The binder covers a patch of a Myxococcales bacterium's 3-deoxy-D-manno-octulosonate 8-phosphate phosphatase where helices flank a stretch of loop, mixing hydrophobic side chains with charged and polar ones.

Target sequence: MKTPPFHITRAQVAARASRVRLVLVDNDGTLTDGQCYYTARGEEMKVYSLRDGIGVQLLREAGVETAIVSREASEIAARRAETLKLPYTFLGVENKLEHLAQIEATTGFKRDVMAYMGDDVGDLEIMRALSAVSLVGTPADGHGLLRDHAHFISDKPGGHGAFRAFAEWLLAWRA

The binder is a nanobody (VHH), and its starting sequence is: QVQLVESGGGLVQPGRSLRLSCAASGYSLKYKLLAWYRQAPGKQRELVASIDTYGRTNYADSVKGRFTISRDNGKNTVYLQMNSLKPEDTAVYYCNVVTYNYWGQGTQVTVSS

Predicted structure:
């Protein structure tokens, strides 16, 4: 198990992990490797890891929901969320931190029970905010600024099991 | 092309009921997180009710027990049943497809003697 970064103890990690009820996750670059197939009609395909789908299932079995939060209003991401049977999905989100109040209101969860995983600068502000009250992670290939604020850095890159690794790390701390 | 059309608003006396409807065209509401918001003059827009993909609901404290959100996927419509209306419920009510952050144009509800 990786040691948490600055300003959080093992006891704090365990306490926060025990409270997690919802894991928010970025789509592109976290659940995918950041690649997509384009044609003259635009984006046609994204590639997801089946291993990350298992991560969603493991969390659900422990009473923890998962929600995609993405700047892109992607029908592909919406269909992936349907396939994973996610109760909450937030697409077309221009500013993820500003949107957090709507996420709290519509889900009924407070931010201190929300873990987060993201990979790029668009995730930075929400990850900083959630790192103060919950747990945040990033893939192996996550942006350097996110790695500086993450409690967990996966040894897997985005789209190749990074989310499952985060899910298992969270669950390993729970009683 | 996505359109959300709210209807069912109007002027009613306190204690009466209204049922708001929001019909979607060009887009399926099935499997989407849906909500009703409202905005009173001079106030910020606030959540009234939400319904997730499993049918689980969440309500603002000010409307719990009086309002009920529901959906009819066959009619591609989300509803807000508003009972025991109070003057404080006076606002423009907006339908919101939370998943994509789509909004309707709103329908006025006025509760007045």
């Amino acid at each position: 198990m990786k040691t948490p970064p600055f300003h959080i103890t093992r006891a704090q990690v365990a306490a926060r992990a025990s409270r997690v009820r919802l894991v928010l996750v970025d789509n592109d670059g976290t659940l995918t490797d950041g690649q997509c197939y384009y044609t003259a009609r635009g984006e046609e395909m994204k590639v997801y890891s089946l291993r990350d789908g298992i991560g969603v299932q493991l969390l659900r079995e422990a009473g923890v929901e998962t929600a995609i939060v993405s700047r892109e209003a992607s029908e592909i991401a919406a269909r992936r969320a349907e396939t994973l049977k996610l109760p909450y999905t937030f697409l077309g989100v221009e500013n993820k931190l500003e949107h957090l109040a709507q996420i709290e209101a519509t889900t009924g969860f407070k931010r201190d029970v929300m873990a987060y995983m993201g990979d790029d600068v668009g995730d930075l502000e929400i990850m900083r905010a959630l790192s103060a009250v919950s747990l945040v992670g990033t893939p192996a290939d996550g942006h350097g600024l996110l790695r500086d604020h993450a409690h967990f850095i996966s040894d897997k890159p985005g789209g190749h099991g990074a989310f499952r690794a985060f899910a298992e790390w969270l669950l390993a701390w729970r009683a | 092309q996505v359109q959300l059309v709210e209807s069912g608003g109007g002027l009613v006396q306190p204690g009466r009921s209204l049922r708001l409807s929001c019909a979607a065209s060009g887009y399926s509401l099935k499997y989407k997180l849906l909500a009703w918001y409202r905005q009173a003059p001079g106030k910020q827009r606030e959540l009234v009710a939400s319904i997730d993909t499993y049918g689980r609901t969440n309500y603002a404290d000010s409307v719990k027990g009086r309002f009920t959100i529901s959906r009819d996927n066959g009619k591609n419509t989300v509803y807000l049943q508003m009972n025991s209306l109070k003057p404080e419920d006076t606002a423009v009510y907006y339908c919101n497809v939370v998943t994509y952050n789509y909004w309707g144009q709103g329908t006025q509800v006025t509760v007045s003697s």

Both chains are numbered sequentially, without an antibody numbering scheme. Every structure and every effect on binding described here comes from computation, not measurement. Each round makes its replacements in the running best and is compared with it.

Q: What does Y31S, in the binder's CDR1, do in round 1?

A: It is predicted to be beneficial, and becomes the running best. Serine rests against the target's E82 as tyrosine did, so a small polar group may suit this acidic neighbour without the need for a ring. Binder Y37 stops packing on target Q102, and the contacts do not clearly explain the gain.

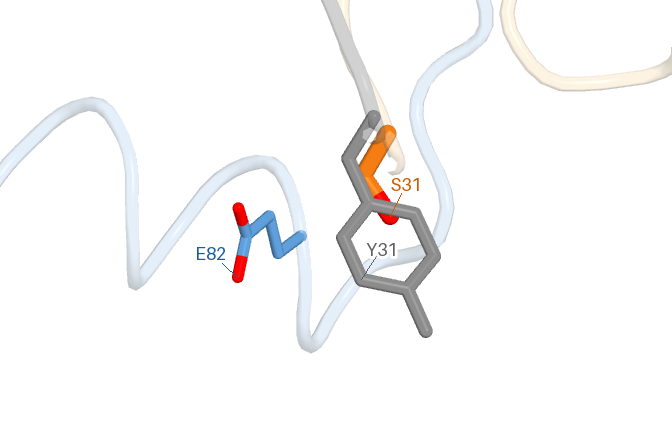
Y31S is shown beside target E82, with the old side chain in gray, the new one in orange and target residues in blue. Each close-up shows one of several predicted models, with close polar atoms joined by dashes; the text follows the consensus of the predictions, so the two can differ.

Q: Round 2 makes the CDR2 replacement D52S. How does it fare?

A: Predicted binding is reduced, so D52 stays. Either residue lies against the target's P87 and Y88, but nearby binder Y54 loses its packing on P87 and moves its hydrogen bond from the backbone of target K85 to that of E82. Aspartate may help position the loop in this design.

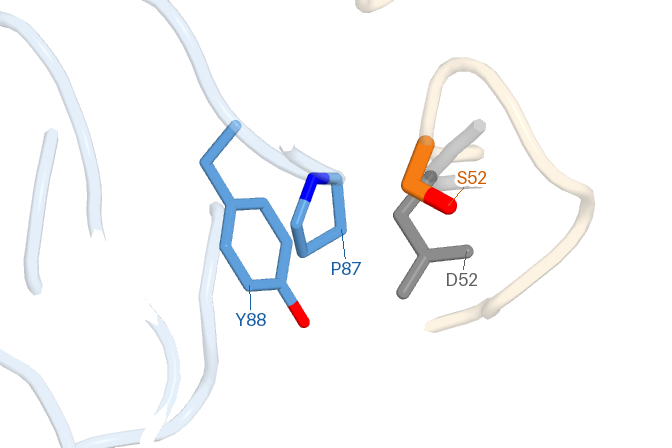
D52S is shown with target P87 and Y88.

Q: What follows from L33M+Y100H, in CDR1 and CDR3, in round 3?

A: The pair is predicted to be deleterious and is dropped. Methionine touches the target's Y88 and F90 just as leucine did. Histidine keeps tyrosine's contact with target A73 and L91, loses A78 and hydrogen-bonds to E75. Binder R56 also loses its salt bridge to target E65. The new polar contact may not repay these losses, though neither replacement can be blamed alone.

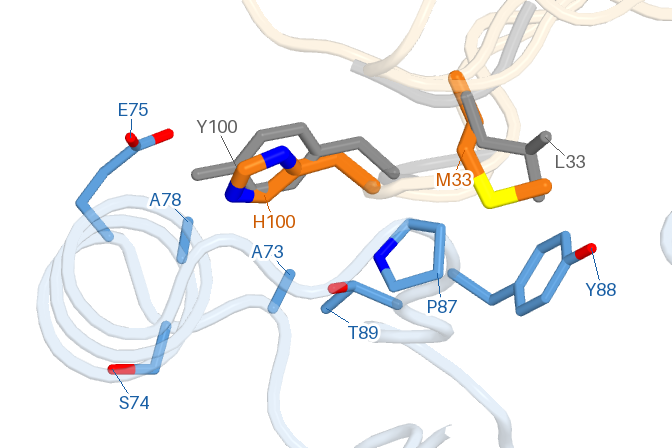
L33M+Y100H is shown with target residues including A73, E75, A78 and Y88.

Q: How does S28T+D52F, in CDR1 and CDR2, perform in round 4?

A: Predicted binding is greatly reduced, and the variant is discarded. No reliable bound arrangement emerges. Binder S28 has no lasting target contact, whereas D52 sits against the target's P87 and Y88. Crowding by the phenyl ring is plausible, but untested apart from S28T.

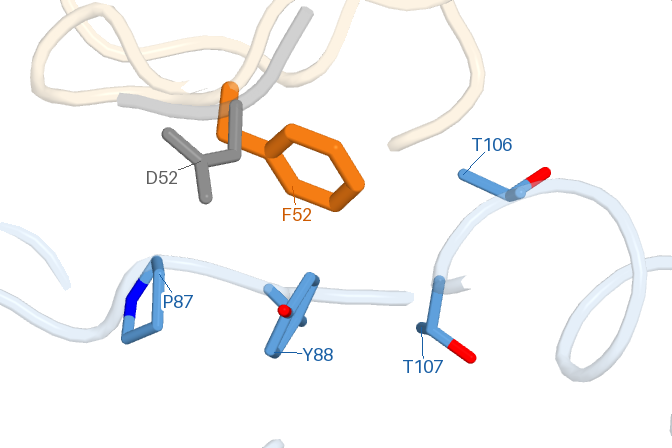
D52F is shown with target P87, Y88, T106 and T107.

Q: Round 5 combines S31F in CDR1 with Y54R in CDR2. What is the effect?

A: Together they are predicted to be roughly neutral, and the running best stands. Phenylalanine takes over serine's contact with target E82. Arginine preserves tyrosine's hydrogen bond to the target's K85 backbone and its packing on P87. It adds a salt bridge to E65 but approaches the positively charged R60. Attraction and repulsion may cancel, as may the two replacements.

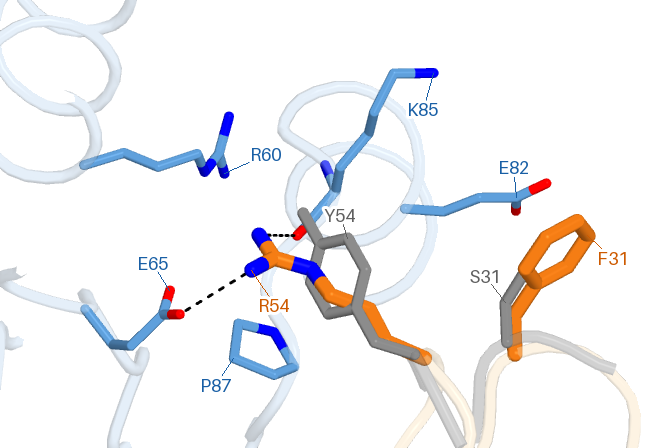
S31F+Y54R is shown with target R60, E65, E82, K85 and P87.

Q: What about K30L+T99Q, in CDR1 and CDR3, in round 6?

A: This combination is predicted to be strongly deleterious and is set aside. The model cannot place the binder with confidence. Binder K30 has no stable target contact, but T99 rests on target T89 and forms a backbone-to-backbone hydrogen bond with L91. Long, flexible glutamine may fit this close pairing poorly, although K30L could also contribute.

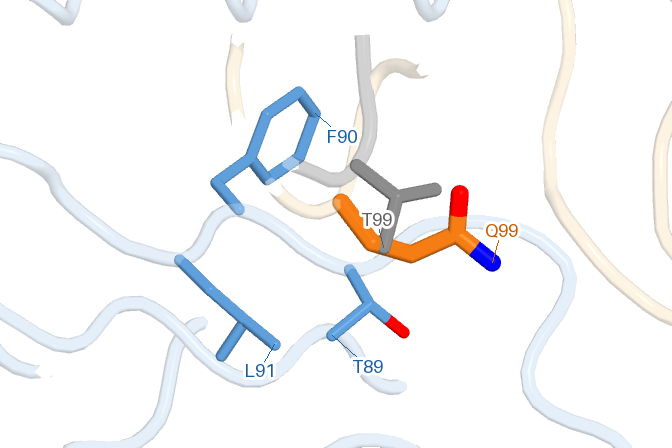
T99Q is shown with target T89, F90 and L91.

Q: Round 7 tries Y54D in CDR2. How does it compare?

A: Predicted binding falls sharply, so tyrosine is retained. The variant has no dependable pose from which to read contacts. Tyrosine lies against the target's K85 and P87 and hydrogen-bonds to the K85 backbone, and arginine could do much of that. Aspartate is probably too short to substitute, and its charge may be unwelcome near target E65.

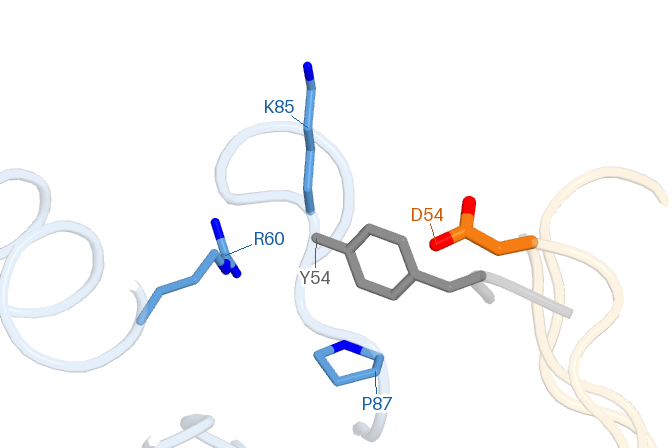
Y54D is shown with target R60, K85 and P87.

Q: What comes of T53S+Y100L, in CDR2 and CDR3, in round 8?

A: The predicted effect is strongly deleterious, and neither replacement is kept. How the variant would dock is uncertain. In the running best, T53 packs on target P87 and hydrogen-bonds to the L86 backbone, while Y100 covers target A73, A78 and L91. Serine lacks threonine's methyl group and leucine lacks tyrosine's flat ring, so either could weaken packing.

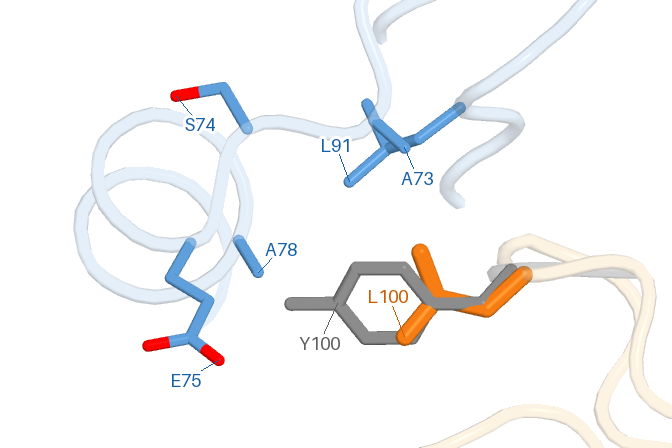
Y100L, laid onto the earlier design's pose, is shown with target A73, S74, E75, A78 and L91.

Q: Round 9 pairs L33V in CDR1 with D52S in CDR2. What happens?

A: Predicted binding is improved, and both replacements enter the running best. Valine retains leucine's contact with target Y88 but no longer reaches F90, and S52 still lies against P87 and Y88. Binder T53 gains a backbone-to-backbone hydrogen bond with target P87, while binder Y54 loses its bond to K85, R56 its salt bridge to E65, and L47 its packing on T106.

This variant differs from round 2's only by L33V, so valine makes the difference when S52 is present. The smaller pair may let CDR2 settle against the target's backbone. Valine with D52 is untested.

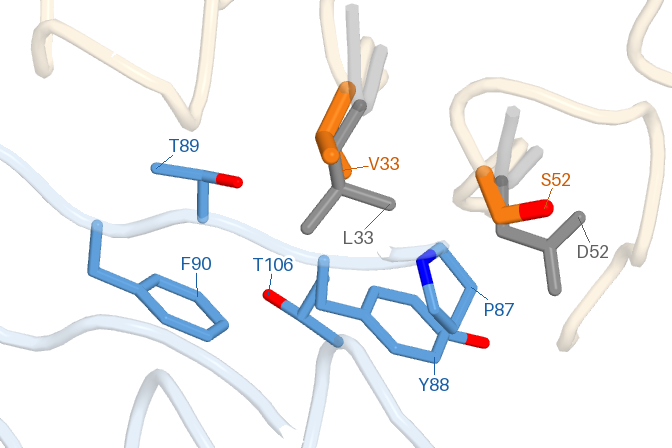
L33V+D52S is shown with target P87, Y88, T89, F90 and T106.

Q: How does the design respond to R56F+Y100A, in CDR2 and CDR3, in round 10?

A: Predicted binding is much reduced, and the pair is rejected. No trustworthy complex is modelled. Binder R56 only grazes the target's Y88 and F109, whereas Y100 lies against A73 and L91. Alanine would leave that hydrophobic patch largely uncovered, a plausible cost that cannot be separated from R56F.

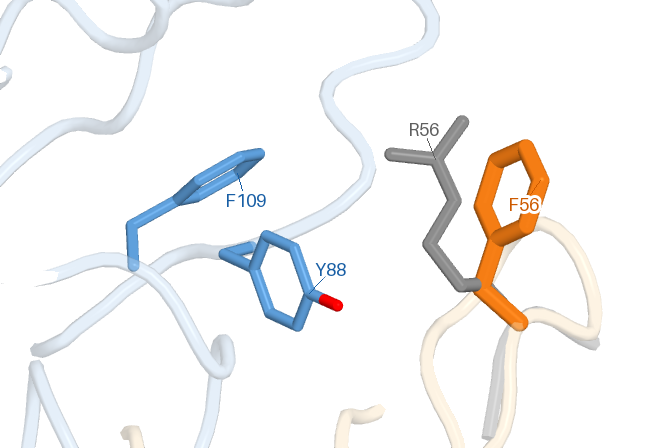
R56F, laid onto the earlier design's pose, is shown with target Y88 and F109.

Q: What does the CDR2 replacement S50F do in round 11?

A: It is predicted to be highly deleterious, so serine remains. Serine nestles against target T106 and hydrogen-bonds to its backbone. Phenylalanine has no hydroxyl for that bond and lies against P87 and Y88 instead. Binder S52 loses contact with Y88, and T53 loses its backbone pairing with P87. Despite new contacts, including a salt bridge from binder K32 to target E75, the ring seems to push the interface out of register.

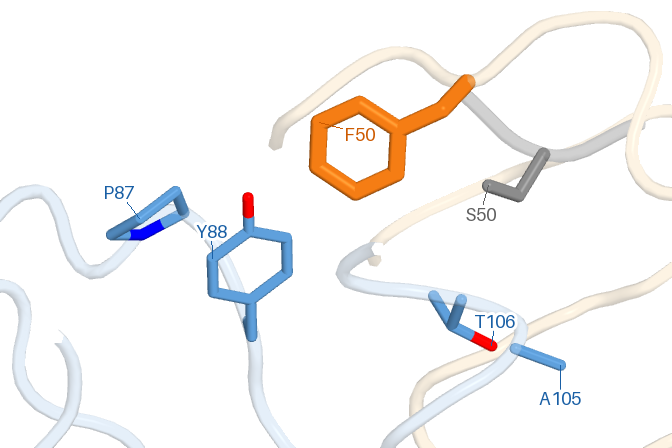
S50F is shown with target P87, Y88, A105 and T106.

Q: Round 12 makes N96S at the base of CDR3. What is the outcome?

A: Predicted binding is essentially unchanged, and N96 is kept. Asparagine's hydrogen bond to target Q102 disappears, the shorter serine finds no lasting partner, and binder V98 stops packing on target T106. That bond apparently adds little, perhaps because water can satisfy the same polar groups.

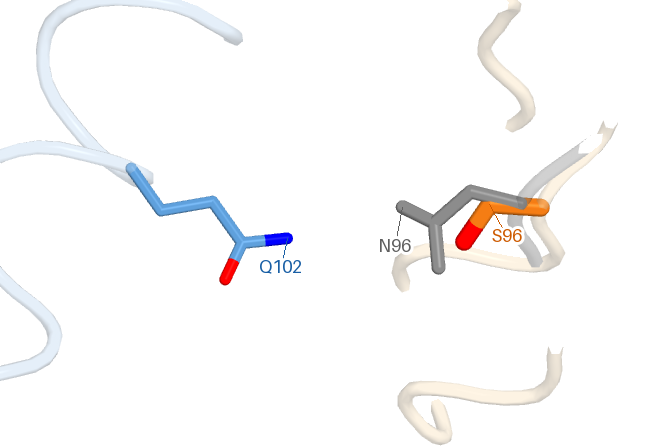
N96S is shown with target Q102.

Q: How does T99H, in CDR3, fare in round 13?

A: A large reduction in binding is predicted, and threonine stays. Histidine preserves the backbone hydrogen bond with target L91 and the contact with T89, but loses threonine's packing on L91. Added contacts from binder L47 to target T106 and from binder Y100 to target E75 do not compensate. A compact, branched side chain seems to fit best, consistent with round 6.

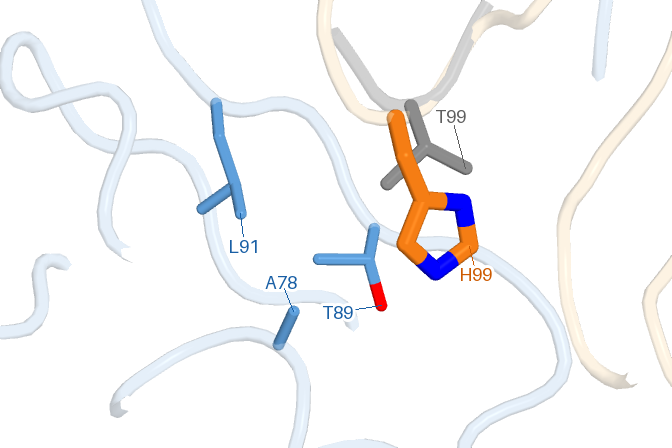
T99H is shown with target A78, T89 and L91.

Q: What is the effect of Y54A+V98I, in CDR2 and CDR3, in round 14?

A: It is predicted to be deleterious, leaving the running best as it is. Alanine gives up tyrosine's packing on the target's K85, L86 and P87, while isoleucine touches F90 and T106 just as valine did. The loss at binder position 54 is the likelier cause, given round 7, but V98I is not tested separately.

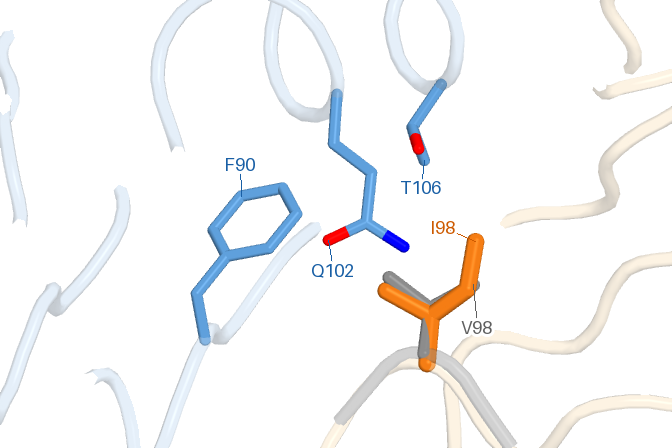
V98I is shown with target F90, Q102 and T106.

Q: Round 15 tries R56L+Y100H, in CDR2 and CDR3. What results?

A: Predicted binding is reduced, and the pair is not carried forward. Leucine brushes the target's P87 and Y88, where arginine brushed Y88 and F109. Histidine keeps contact with target A73 and L91 and again hydrogen-bonds to E75. Binder L47 regains target T106, but binder Y54 loses packing on P87 and T99 on L91. As in round 3, the E75 bond comes with losses elsewhere, which may outweigh it.

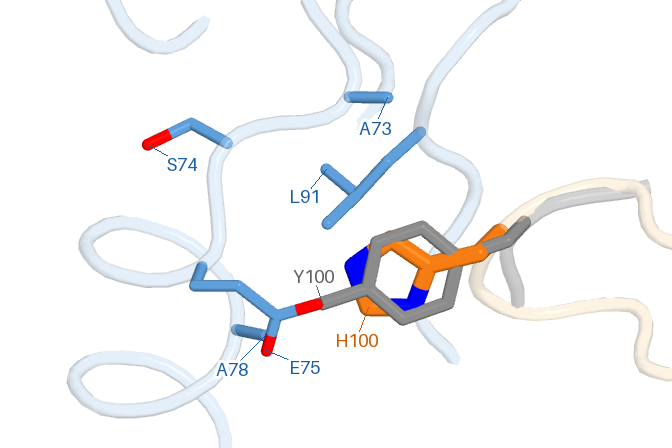
Y100H is shown with target A73, S74, E75, A78 and L91.

Q: What does L29F+T53V, in CDR1 and CDR2, do in round 16?

A: The pair is predicted to be beneficial and joins the running best. Neither residue at binder position 29 makes lasting target contact. Valine keeps the backbone pairing with target P87 and trades threonine's additional hydrogen bond for packing on that proline. A similarly shaped but nonpolar side chain may suit proline's ring, although F29 could help by shaping CDR1.

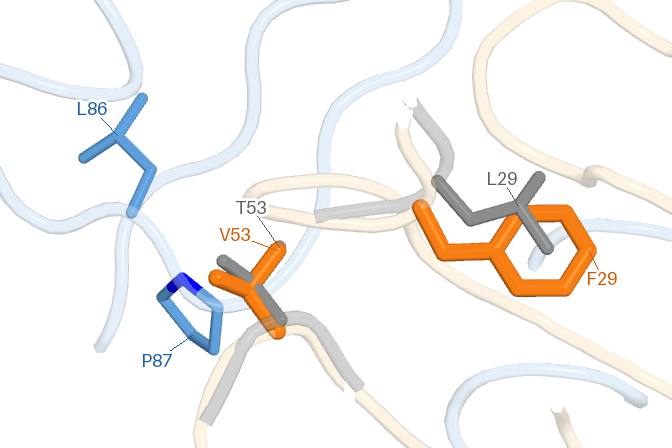
L29F+T53V is shown with target L86 and P87.

The best design overall carries L29F+Y31S+L33V+D52S+T53V, and its predicted binding is greatly improved over the start, with a confidently modelled interface.

Final sequence: QVQLVESGGGLVQPGRSLRLSCAASGYSFKSKVLAWYRQAPGKQRELVASISVYGRTNYADSVKGRFTISRDNGKNTVYLQMNSLKPEDTAVYYCNVVTYNYWGQGTQVTVSS

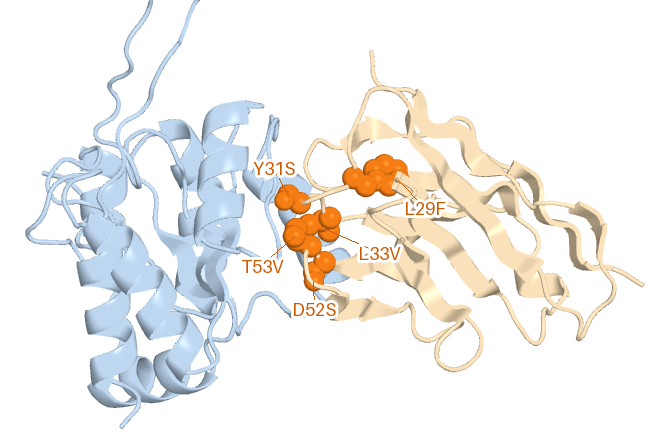
The whole final complex is shown with the target in pale blue, the binder in pale orange and the side chains that differ from the start as orange spheres.

The predictions favor a binder that follows the target's P87 to L91 loop closely, with backbone hydrogen bonds from binder V53 to target P87 and from binder T99 to target L91. Compact side chains suit this contact: V33 together with S52 against target Y88, V53 on P87, V98 against F90 and T106, and T99 on T89 and L91.

On the helices, the favored design uses small polar groups, with binder S31 hydrogen-bonding to target E82 and S50 to the T106 backbone. Binder Y37, L47, R56 and N58 add contacts along the target's Q102 to F109, while N96 appears dispensable. Larger side chains are favored at binder position 54, covering target K85 and P87, and at position 100, where tyrosine covers A73 and L91 and hydrogen-bonds to E75. Every variant lacking that tyrosine is predicted to bind less well, though each also carries another replacement.

The predictions most clearly disfavor phenylalanine at binder position 50, histidine at 99 and aspartate at 54. They also argue against D52S while L33 remains, and against accepting a new hydrogen bond or salt bridge at the expense of close packing.